Fitting a nanobody to serine O-acetyltransferase

A surface that mixes oily side chains with charges and exposed backbone poses a chemical problem: a binder must cover the oily parts without denying the polar groups their hydrogen bonds. The site here, on serine O-acetyltransferase from Bacillota, was such a surface.

The target sequence was: MVIGDYVNIGNNCKLYHGVTLGQNRGKFPKLGNNIIIYSGAKVIGDVNIGDNSVIGANSVVTNDMPSDSIIVGSPAKVVGKRTNIDEFY

The starting nanobody, 122 residues long, was: QVQLVESGGGSVQAGGSLRLSCAASGSIFSDNDVGWYRQAPGKQRELVAAIAFNGRTKYADFVKGRFTISRDNAKNTVYLQMNSLKPEDTAVYYCKAYVPYVGDTYSSADYWGQGTQVTVSS

Structure prediction before any mutation:
Amino acid sequence: MVIGDYVNIGNNCKLYHGVTLGQNRGKFPKLGNNIIIYSGAKVIGDVNIGDNSVIGANSVVTNDMPSDSIIVGSPAKVVGKRTNIDEFY
Amino acid sequence: QVQLVESGGGSVQAGGSLRLSCAASGSIFSDNDVGWYRQAPGKQRELVAAIAFNGRTKYADFVKGRFTISRDNAKNTVYLQMNSLKPEDTAVYYCKAYVPYVGDTYSSADYWGQGTQVTVSS
């Protein structure tokens, strides 16, 4: 796991093995609260990751990502919602 | 493989209380949405209450404040406190966990317990 000196990380985040939170041109990621980042994912540069989002293994995130989302891929994209509770019936 | 075990069911007089528990193998509940459902004979299974990974809750309209869902992540358990029970609450109560599988791609599965009987006598 590699985390740059100026990365801002919110409360209750879980970062798995091999995660990189790195700078690009002196700009660093800002992570909200309750974020999960799975193994080998890279979050690079001046990006904001919204609260409660999940970043899948080996994903490459170089753009802002919304809250409450499942984010996968290289390049990373939103593919789902973090919670399905509103669809419980 | 996730296994869910419900407990706390039984027989009670109308107006009484029961507390149901749903325990999971492993550490699944801290990051997962969990719901309680019920099914009475001859009826479709229906949502009773749900709790999201972050503690947000949802209740069916028929609950009307009588039931409270909660979670204890240290014990890997979700509870349903049922107060002011009525005969129409008689049913088998099931716990369900929604488990996302997030890796290079995204998929999900629902896991169900075997159920616990609740019987409310008038």
């Amino acid at each position: 796991m590699v985390i740059g000196d100026y990365v801002n990380i919110g409360n209750n985040c879980k970062l798995y093995h091999g995660v990189t939170l790195g700078q690009n041109r002196g700009k660093f990621p800002k992570l909200g609260n309750n974020i999960i980042i799975y193994s080998g994912a890279k979050v690079i540069g001046d990006v904001n990751i919204g609260d409660n989002s999940v970043i899948g293994a080996n994903s490459v995130v170089t753009n802002d990502m919304p809250s409450d989302s499942i984010i996968v891929g290289s390049p990373a994209k939103v593919v789902g919602k973090r919670t399905n509770i509103d669809e419980f019936y | 493989q996730v296994q869910l075990v419900e407990s706390g069911g039984g027989s009670v007089q109308a107006g009484g209380s029961l507390r149901l528990s749903c325990a999971a193998s492993g550490s699944i509940f801290s990051d997962n949405d969990v719901g309680w459902y019920r099914q009475a004979p001859g009826k479709q299974r229906e949502l009773v209450a749900a709790i999201a990974f972050n503690g947000r809750t949802k209740y069916a309209d028929f609950v009307k404040g009588r039931f409270t869902i909660s979670r204890d992540n240290a014990k890997n358990t979700v509870y349903l406190q049922m107060n002011s029970l009525k005969p129409e609450d008689t049913a088998v109560y099931y716990c369900k966990a929604y488990v996302p599988y997030v890796g290079d791609t995204y998929s999900s599965a629902d896991y169900w317990g075997q159920g616990t009987q609740v019987t409310v006598s008038s």

Residues are numbered sequentially along each chain, without an antibody numbering scheme. All structures and binding effects came from computational prediction and were not measured. Each variant was made from the template, the best design so far, and all mutations were in the binder.

The first variant combined Arg56Ser in CDR2 with Asp104Glu in CDR3. Arg56 had formed a salt bridge with target Asp86, and Asp104 a hydrogen bond with target Asn58. Carrying both, the binder was predicted to attach with about equal firmness, so the template stayed. Ser56 lost the bridge, while the longer Glu104 kept its hydrogen bond and lay against target Ala57 and Asn58. Loss and gain may have cancelled.

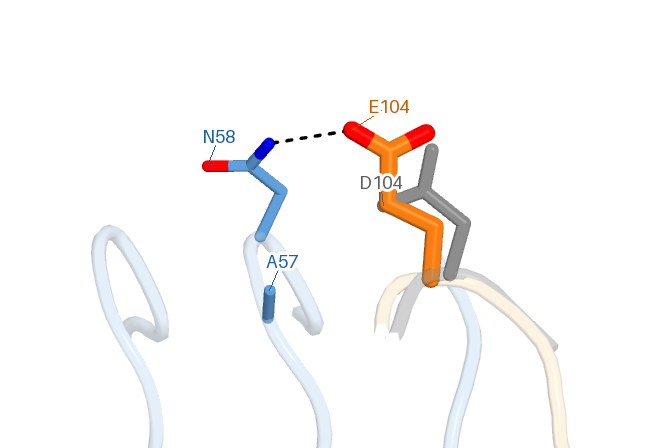
Asp104Glu beside target Ala57 and Asn58, with the old side chain gray, the new one orange and the target's residues blue. These views use one predicted model apiece and draw its polar contacts as dashes; a bond that most other predictions lack is treated as absent in the text.

Next came Asp33Tyr in CDR1 and Ala50Arg in CDR2. Asp33 had hydrogen-bonded to target Thr83 and the backbone of Asn84 and Ile85, and Ala50 had nestled against target Ile85 and Phe88. The variant's predicted affinity was far lower than the template's, and the model could not place it reliably. Either bulky replacement might have overfilled this snug region.

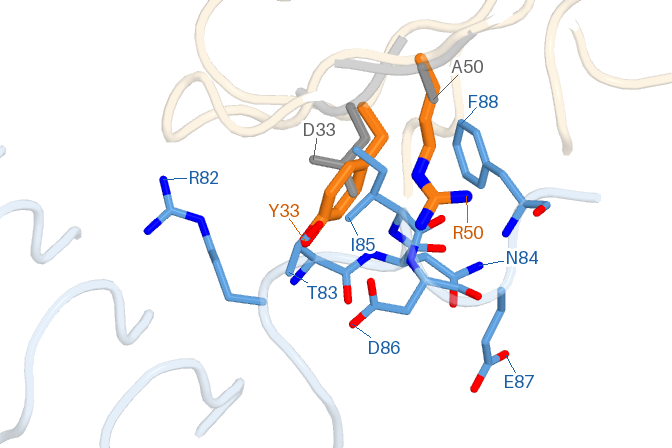
Asp33Tyr and Ala50Arg, laid onto the template's pose, near target Thr83, Ile85 and Phe88.

Tyr98Trp and Asp104Pro both changed CDR3, where Tyr98 had rested on target Asn84 and Phe88, and Asp104 had bonded to target Asn58. For this variant, predicted affinity rose, and it became the template. Trp98 extended its reach to target Arg82 and Thr83, while Pro104 merely brushed the surface. The broader ring may have helped, or proline may have stiffened the loop.

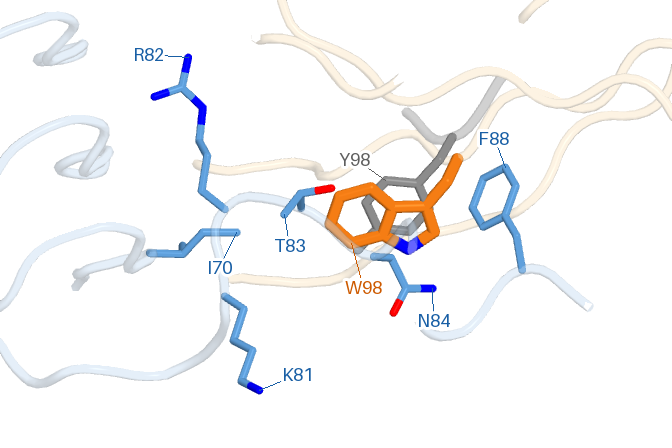
Tyr98Trp among target Arg82, Thr83, Asn84 and Phe88.

Asp33Tyr was then paired with Ala52Met in CDR2. Asp33 had bonded to target residues 83 to 85, and Ala52 had touched target Ile85. Set against the template, this variant was a far weaker predicted binder, with no dependable docking position. Tyr33, common to both such results, was the natural suspect, though methionine also added bulk.

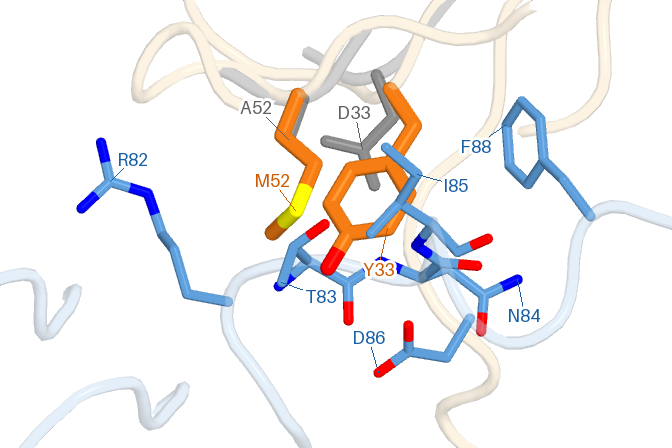
Asp33Tyr and Ala52Met, laid onto the template's pose, near target Thr83, Asn84 and Ile85.

Pro100Phe and Val102Ala rearranged the hydrophobic groups of CDR3. Pro100 had only grazed target Ile70, whereas Val102 had covered target Tyr38, Val54 and Ile70. Introduced together, the mutations produced a predicted gain in binding and were carried forward. Phe100 took over target Val54 and Ile70 and reached Arg82. Ala102 kept target Tyr38 and made a backbone hydrogen bond with Ala57, and framework Tyr37 gained one to the backbone of target Tyr89. Plausibly, shrinking one residue made room for a ring that covered the oily patch better.

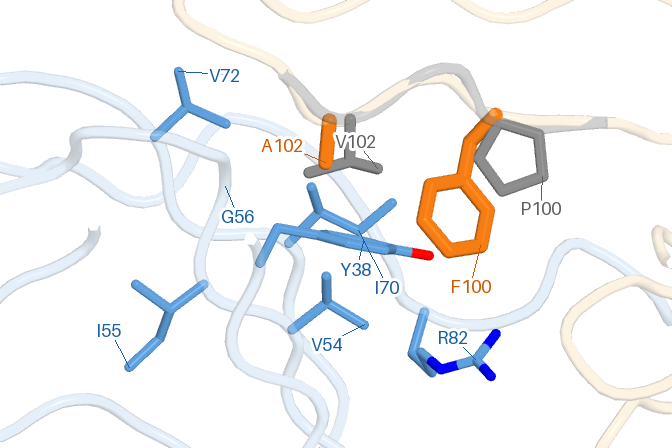
Pro100Phe and Val102Ala near target Tyr38, Val54, Ile70 and Arg82.

Ser30Val altered a CDR1 residue in faint contact with target Lys14, and Ala50Ser one that sat against target Ile85 and Phe88. Swapped into the template, the pair impaired predicted binding and was dropped. Both positions kept their neighbours, but Asp33 lost its bond to the backbone of target Ile85. A hydroxyl at 50 probably suited its oily surroundings poorly.

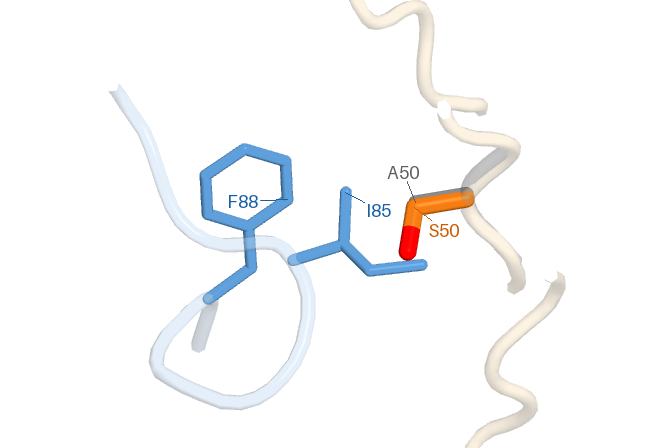
Ala50Ser beside target Ile85 and Phe88, with the old binder laid onto the new pose.

Gly55Asp changed a CDR2 position with no lasting target contact, and Trp98His replaced the ring lying on target Thr83, Asn84 and Phe88. Carrying these, the binder was expected to attach less firmly, and the template stood. Asp55 remained out of contact, while His98 held only target Phe88. The smaller, more polar ring was the likelier cause.

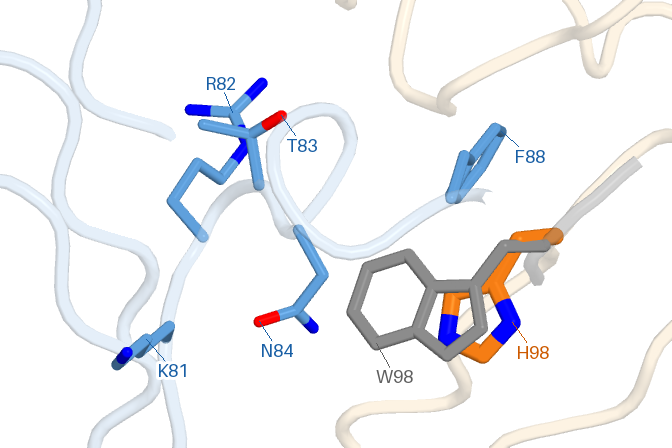
Trp98His near target Thr83, Asn84 and Phe88.

Ala50Leu and Ile51Val followed in CDR2, where Ala50 had met target Ile85 and Phe88, and Ile51 had skimmed Ile85. The variant's computed affinity was lower than the template's, and it was set aside. Leu50 kept both partners and Val51 drew away, but Asp33 lost contact with target Phe88 and its bond to Ile85. Leucine may have crowded this region despite its suitable chemistry.

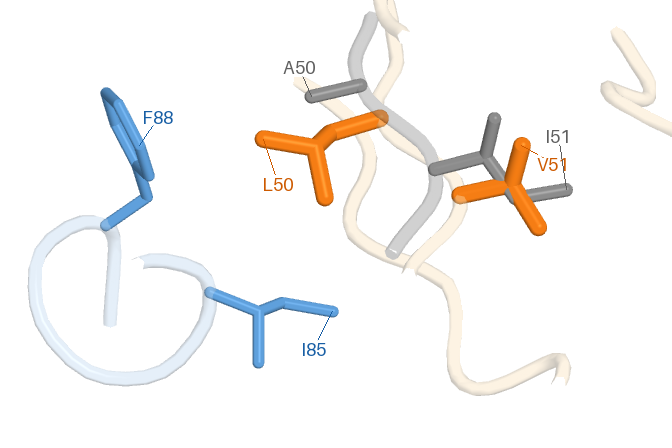
Ala50Leu and Ile51Val beside target Ile85 and Phe88.

Ala52Leu enlarged a residue touching target Ile85, and Gly103Ala a CDR3 residue lightly touching target Gly56, Ala57 and Val72. For this variant, predicted affinity fell sharply, leaving the template in place. Leu52 additionally reached target Phe88, but Asp33 lost its close fit to target Thr83 and Phe88 and its bond to Ile85. Ala103 only grazed target Ala57. Leucine may have displaced Asp33, or the loop may have needed glycine's flexibility.

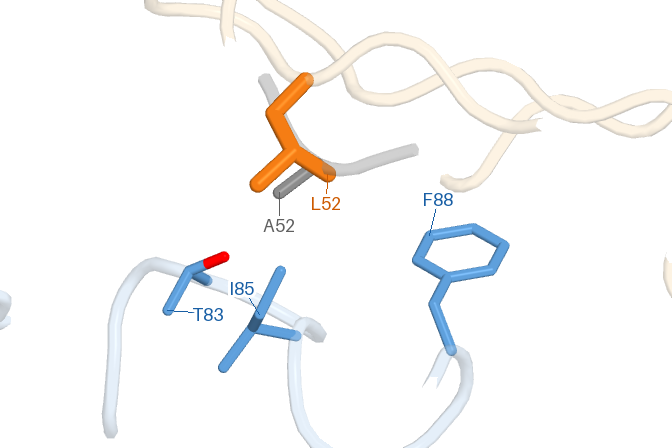
Ala52Leu near target Thr83, Ile85 and Phe88.

Phe53Asp and Phe100Leu exchanged two rings. Phe53, in CDR2, had lain against target Asn52, Arg82 and Thr83, and Phe100 against target Val54, Ile70 and Arg82. Set against the template, the variant was a weaker predicted binder and was not kept. Asp53 formed salt bridges with target Lys14 and Arg82, while Leu100 no longer reached Arg82. Exposed ion pairs compete with water and may not have repaid the lost aromatic contact.

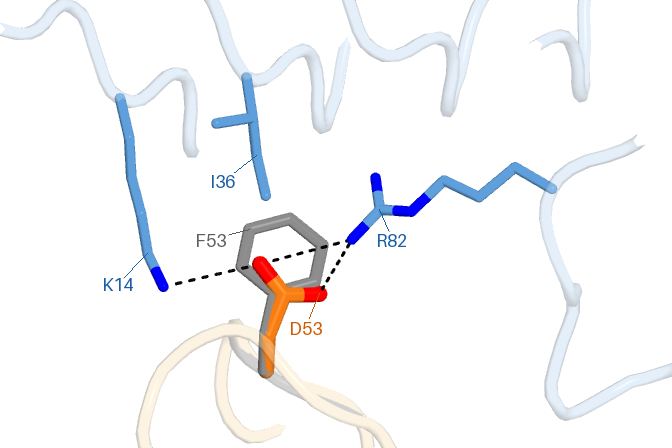
Phe53Asp near target Lys14, Ile36 and Arg82, with the old binder laid onto the new pose.

Asp31Glu and Gly35Leu both lay in CDR1. Asp31 had paired with target Lys14, touched Ile36 and bonded through backbone to Arg82, while Gly35 had scarcely met target Phe88. Introduced into the template, they produced essentially no net change in predicted binding and were not retained. Glu31 added a salt bridge to target Arg82. Leu35 settled against target Phe88, but binder Tyr37 and Ala50 lost that ring, suggesting that contacts were largely traded.

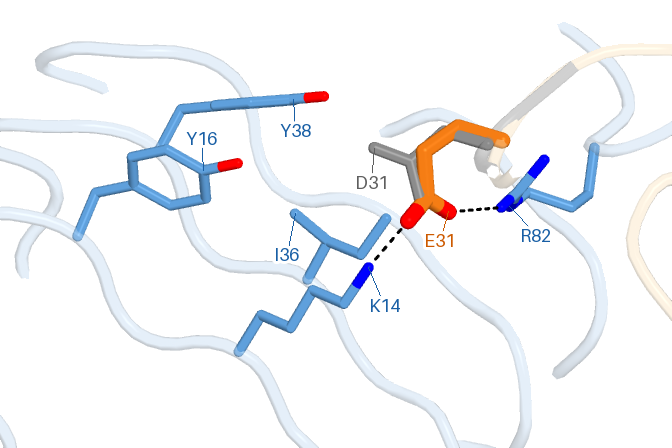
Asp31Glu near target Lys14, Ile36 and Arg82.

Val34Met, Ala52Ser and Thr105Ser came together, one in each CDR. Ala52 had rested on target Ile85, while Val34 and Thr105 had just brushed target Phe88 and Val72, respectively. Swapped in, the trio boosted predicted binding and gave a new template. Ser52 and Ser105 kept the old contacts, Met34 made no steady one, and Asp33 lost its bonds to the backbone of target Asn84 and Ile85. The contacts did not explain the gain.

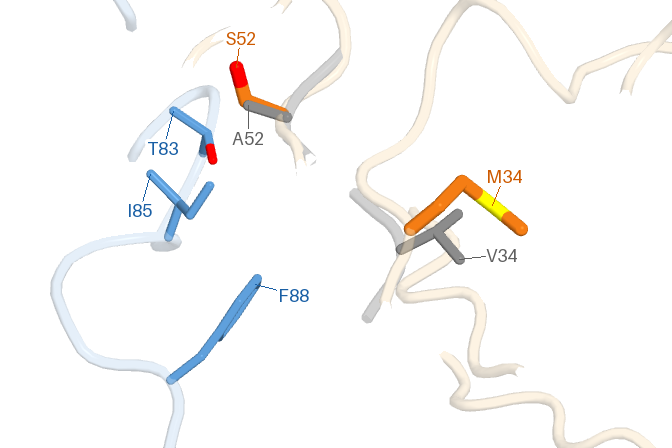
Ala52Ser and Val34Met near target Thr83, Ile85 and Phe88.

Asp31Gly, Asp33Pro and Trp98Asn were then combined. Asp31 had engaged target Lys14, Ile36 and Tyr38, Asp33 had bonded to target Thr83, and both Asp33 and Trp98 had touched target Phe88. Carrying all three, the binder was predicted to attach far less firmly and was discarded. No trustworthy complex emerged, presumably because polar anchors and a large ring vanished at once.

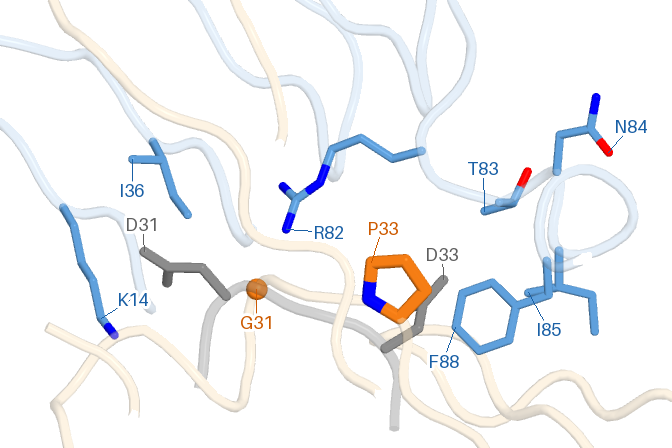
Asp31Gly and Asp33Pro near target Lys14, Ile36, Thr83 and Phe88.

Another variant joined Asp33Phe, Phe100Arg and Ala102Leu. Asp33 had held target Thr83 and Phe88, Phe100 target Val54, Ile70 and Arg82, and Ala102 target Tyr38 and Ala57. Its modelled affinity was far below the template's, and its placement was uncertain. Phe33 could offer no side-chain hydrogen bond, and Arg100 would have brought positive charge to an oily patch beside target Arg82. Either could have been responsible, as could the larger Leu102.

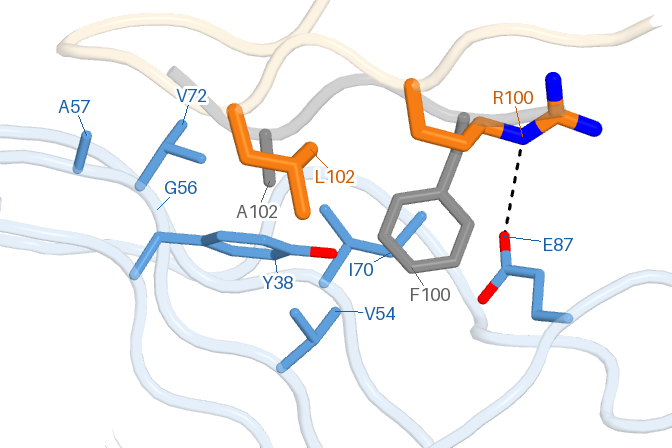
Phe100Arg and Ala102Leu near target Tyr38, Val54, Ala57 and Ile70.

Arg56Gln and Thr57Val altered CDR2, where Arg56 had paired with target Asp86, and Thr57 had lightly touched target Ile85. For this variant, predicted affinity fell, and the template was kept. Both new residues only skimmed target Ile85. The lost salt bridge was a likely cause, since nothing offset it as Glu104 may have done earlier.

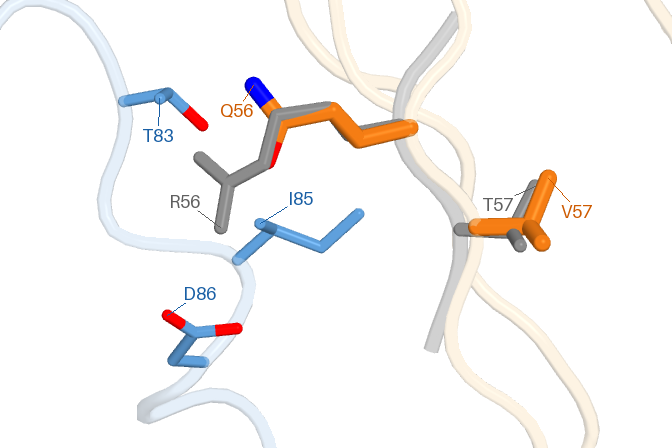
Arg56Gln and Thr57Val near target Ile85 and Asp86.

Trp98Tyr, Phe100Pro and Ala102Val restored three starting residues. Trp98 had touched target Phe88, Phe100 target Val54, Ile70 and Arg82, and Ala102 target Tyr38 and Ala57. Set against the template, the variant was a far weaker predicted binder and was dropped. Tyr98 met target Asn84 and Phe88, but Pro100 reached only Ile70, and Val102 touched Tyr38 and Val54 without bonding to Ala57. This supported the value of the three earlier mutations as a group.

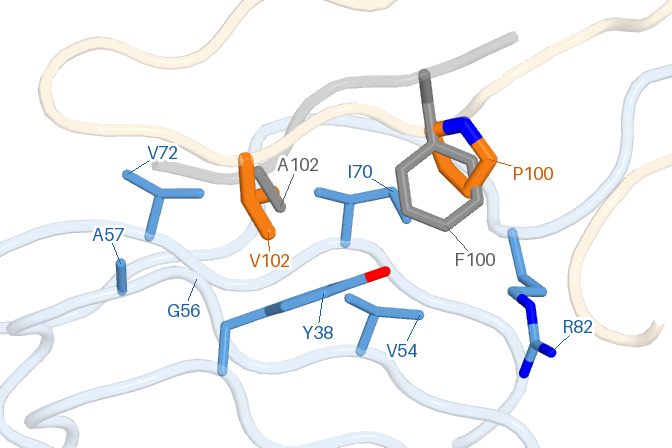
Phe100Pro and Ala102Val near target Tyr38, Val54, Ala57, Ile70 and Arg82.

Phe53Trp and Phe100Met changed the rings that both touched target Arg82, one also covering target Asn52 and Thr83, the other Val54 and Ile70. Introduced into the template, they produced a predicted loss in binding. Trp53 shifted toward target Lys14, Asn34 and Ile36, Met100 left target Ile70 and Arg82 for Tyr38, and Asp33 lost its bond to target Thr83. Phenylalanine's shape seemed to fit better at one or both positions.

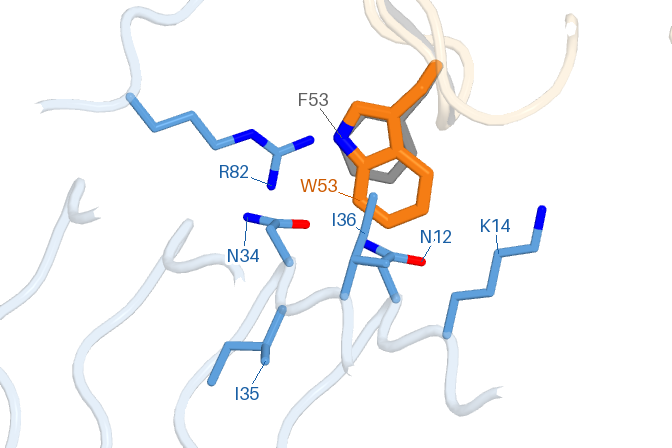
Phe53Trp near target Lys14, Asn34, Ile36 and Arg82, with the old binder laid onto the new pose.

The best design therefore carried Val34Met, Ala52Ser, Tyr98Trp, Pro100Phe, Val102Ala, Asp104Pro and Thr105Ser. It was predicted to bind far better than the starting nanobody, with a confidently modelled interface.

Its sequence was: QVQLVESGGGSVQAGGSLRLSCAASGSIFSDNDMGWYRQAPGKQRELVAAISFNGRTKYADFVKGRFTISRDNAKNTVYLQMNSLKPEDTAVYYCKAWVFYAGPSYSSADYWGQGTQVTVSS

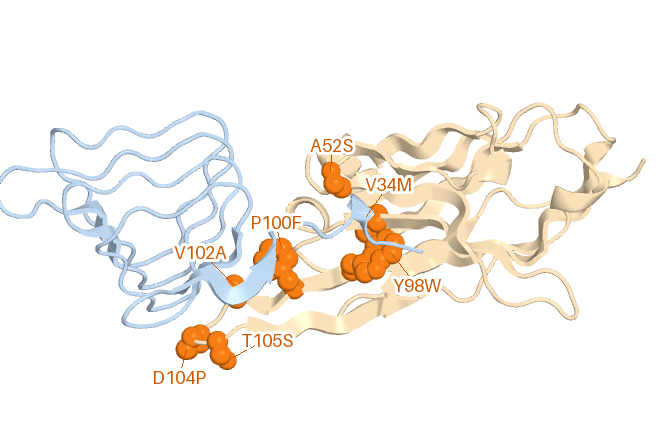
The whole final complex, with the target pale blue, the binder pale orange and the side chains that differ from the start as orange spheres.

Because mutations always came in groups, preferences at single positions remained inferences. The predictions favored aromatic cover: Phe100 over target Val54 and Ile70, Phe53 against target Asn52, Arg82 and Thr83, and Trp98 on target Phe88. They favored small residues at 50 and 52 beside target Ile85, with alanine at 50, and a compact Ala102 and Gly103 bonding to the backbone of target Ala57. The preferred polar anchors were an acid at 31 for target Lys14, Asp33 for target Thr83 and Arg56 for target Asp86. Binder Tyr37, Leu47 and Lys58 held the target's tail around Phe88 and Tyr89, and Tyr106 covered target Ile70 and Val79, though none of these was varied. The predictions argued against rings at 33, bulk at 50 or 52, and trading well-fitted aromatic side chains for charges.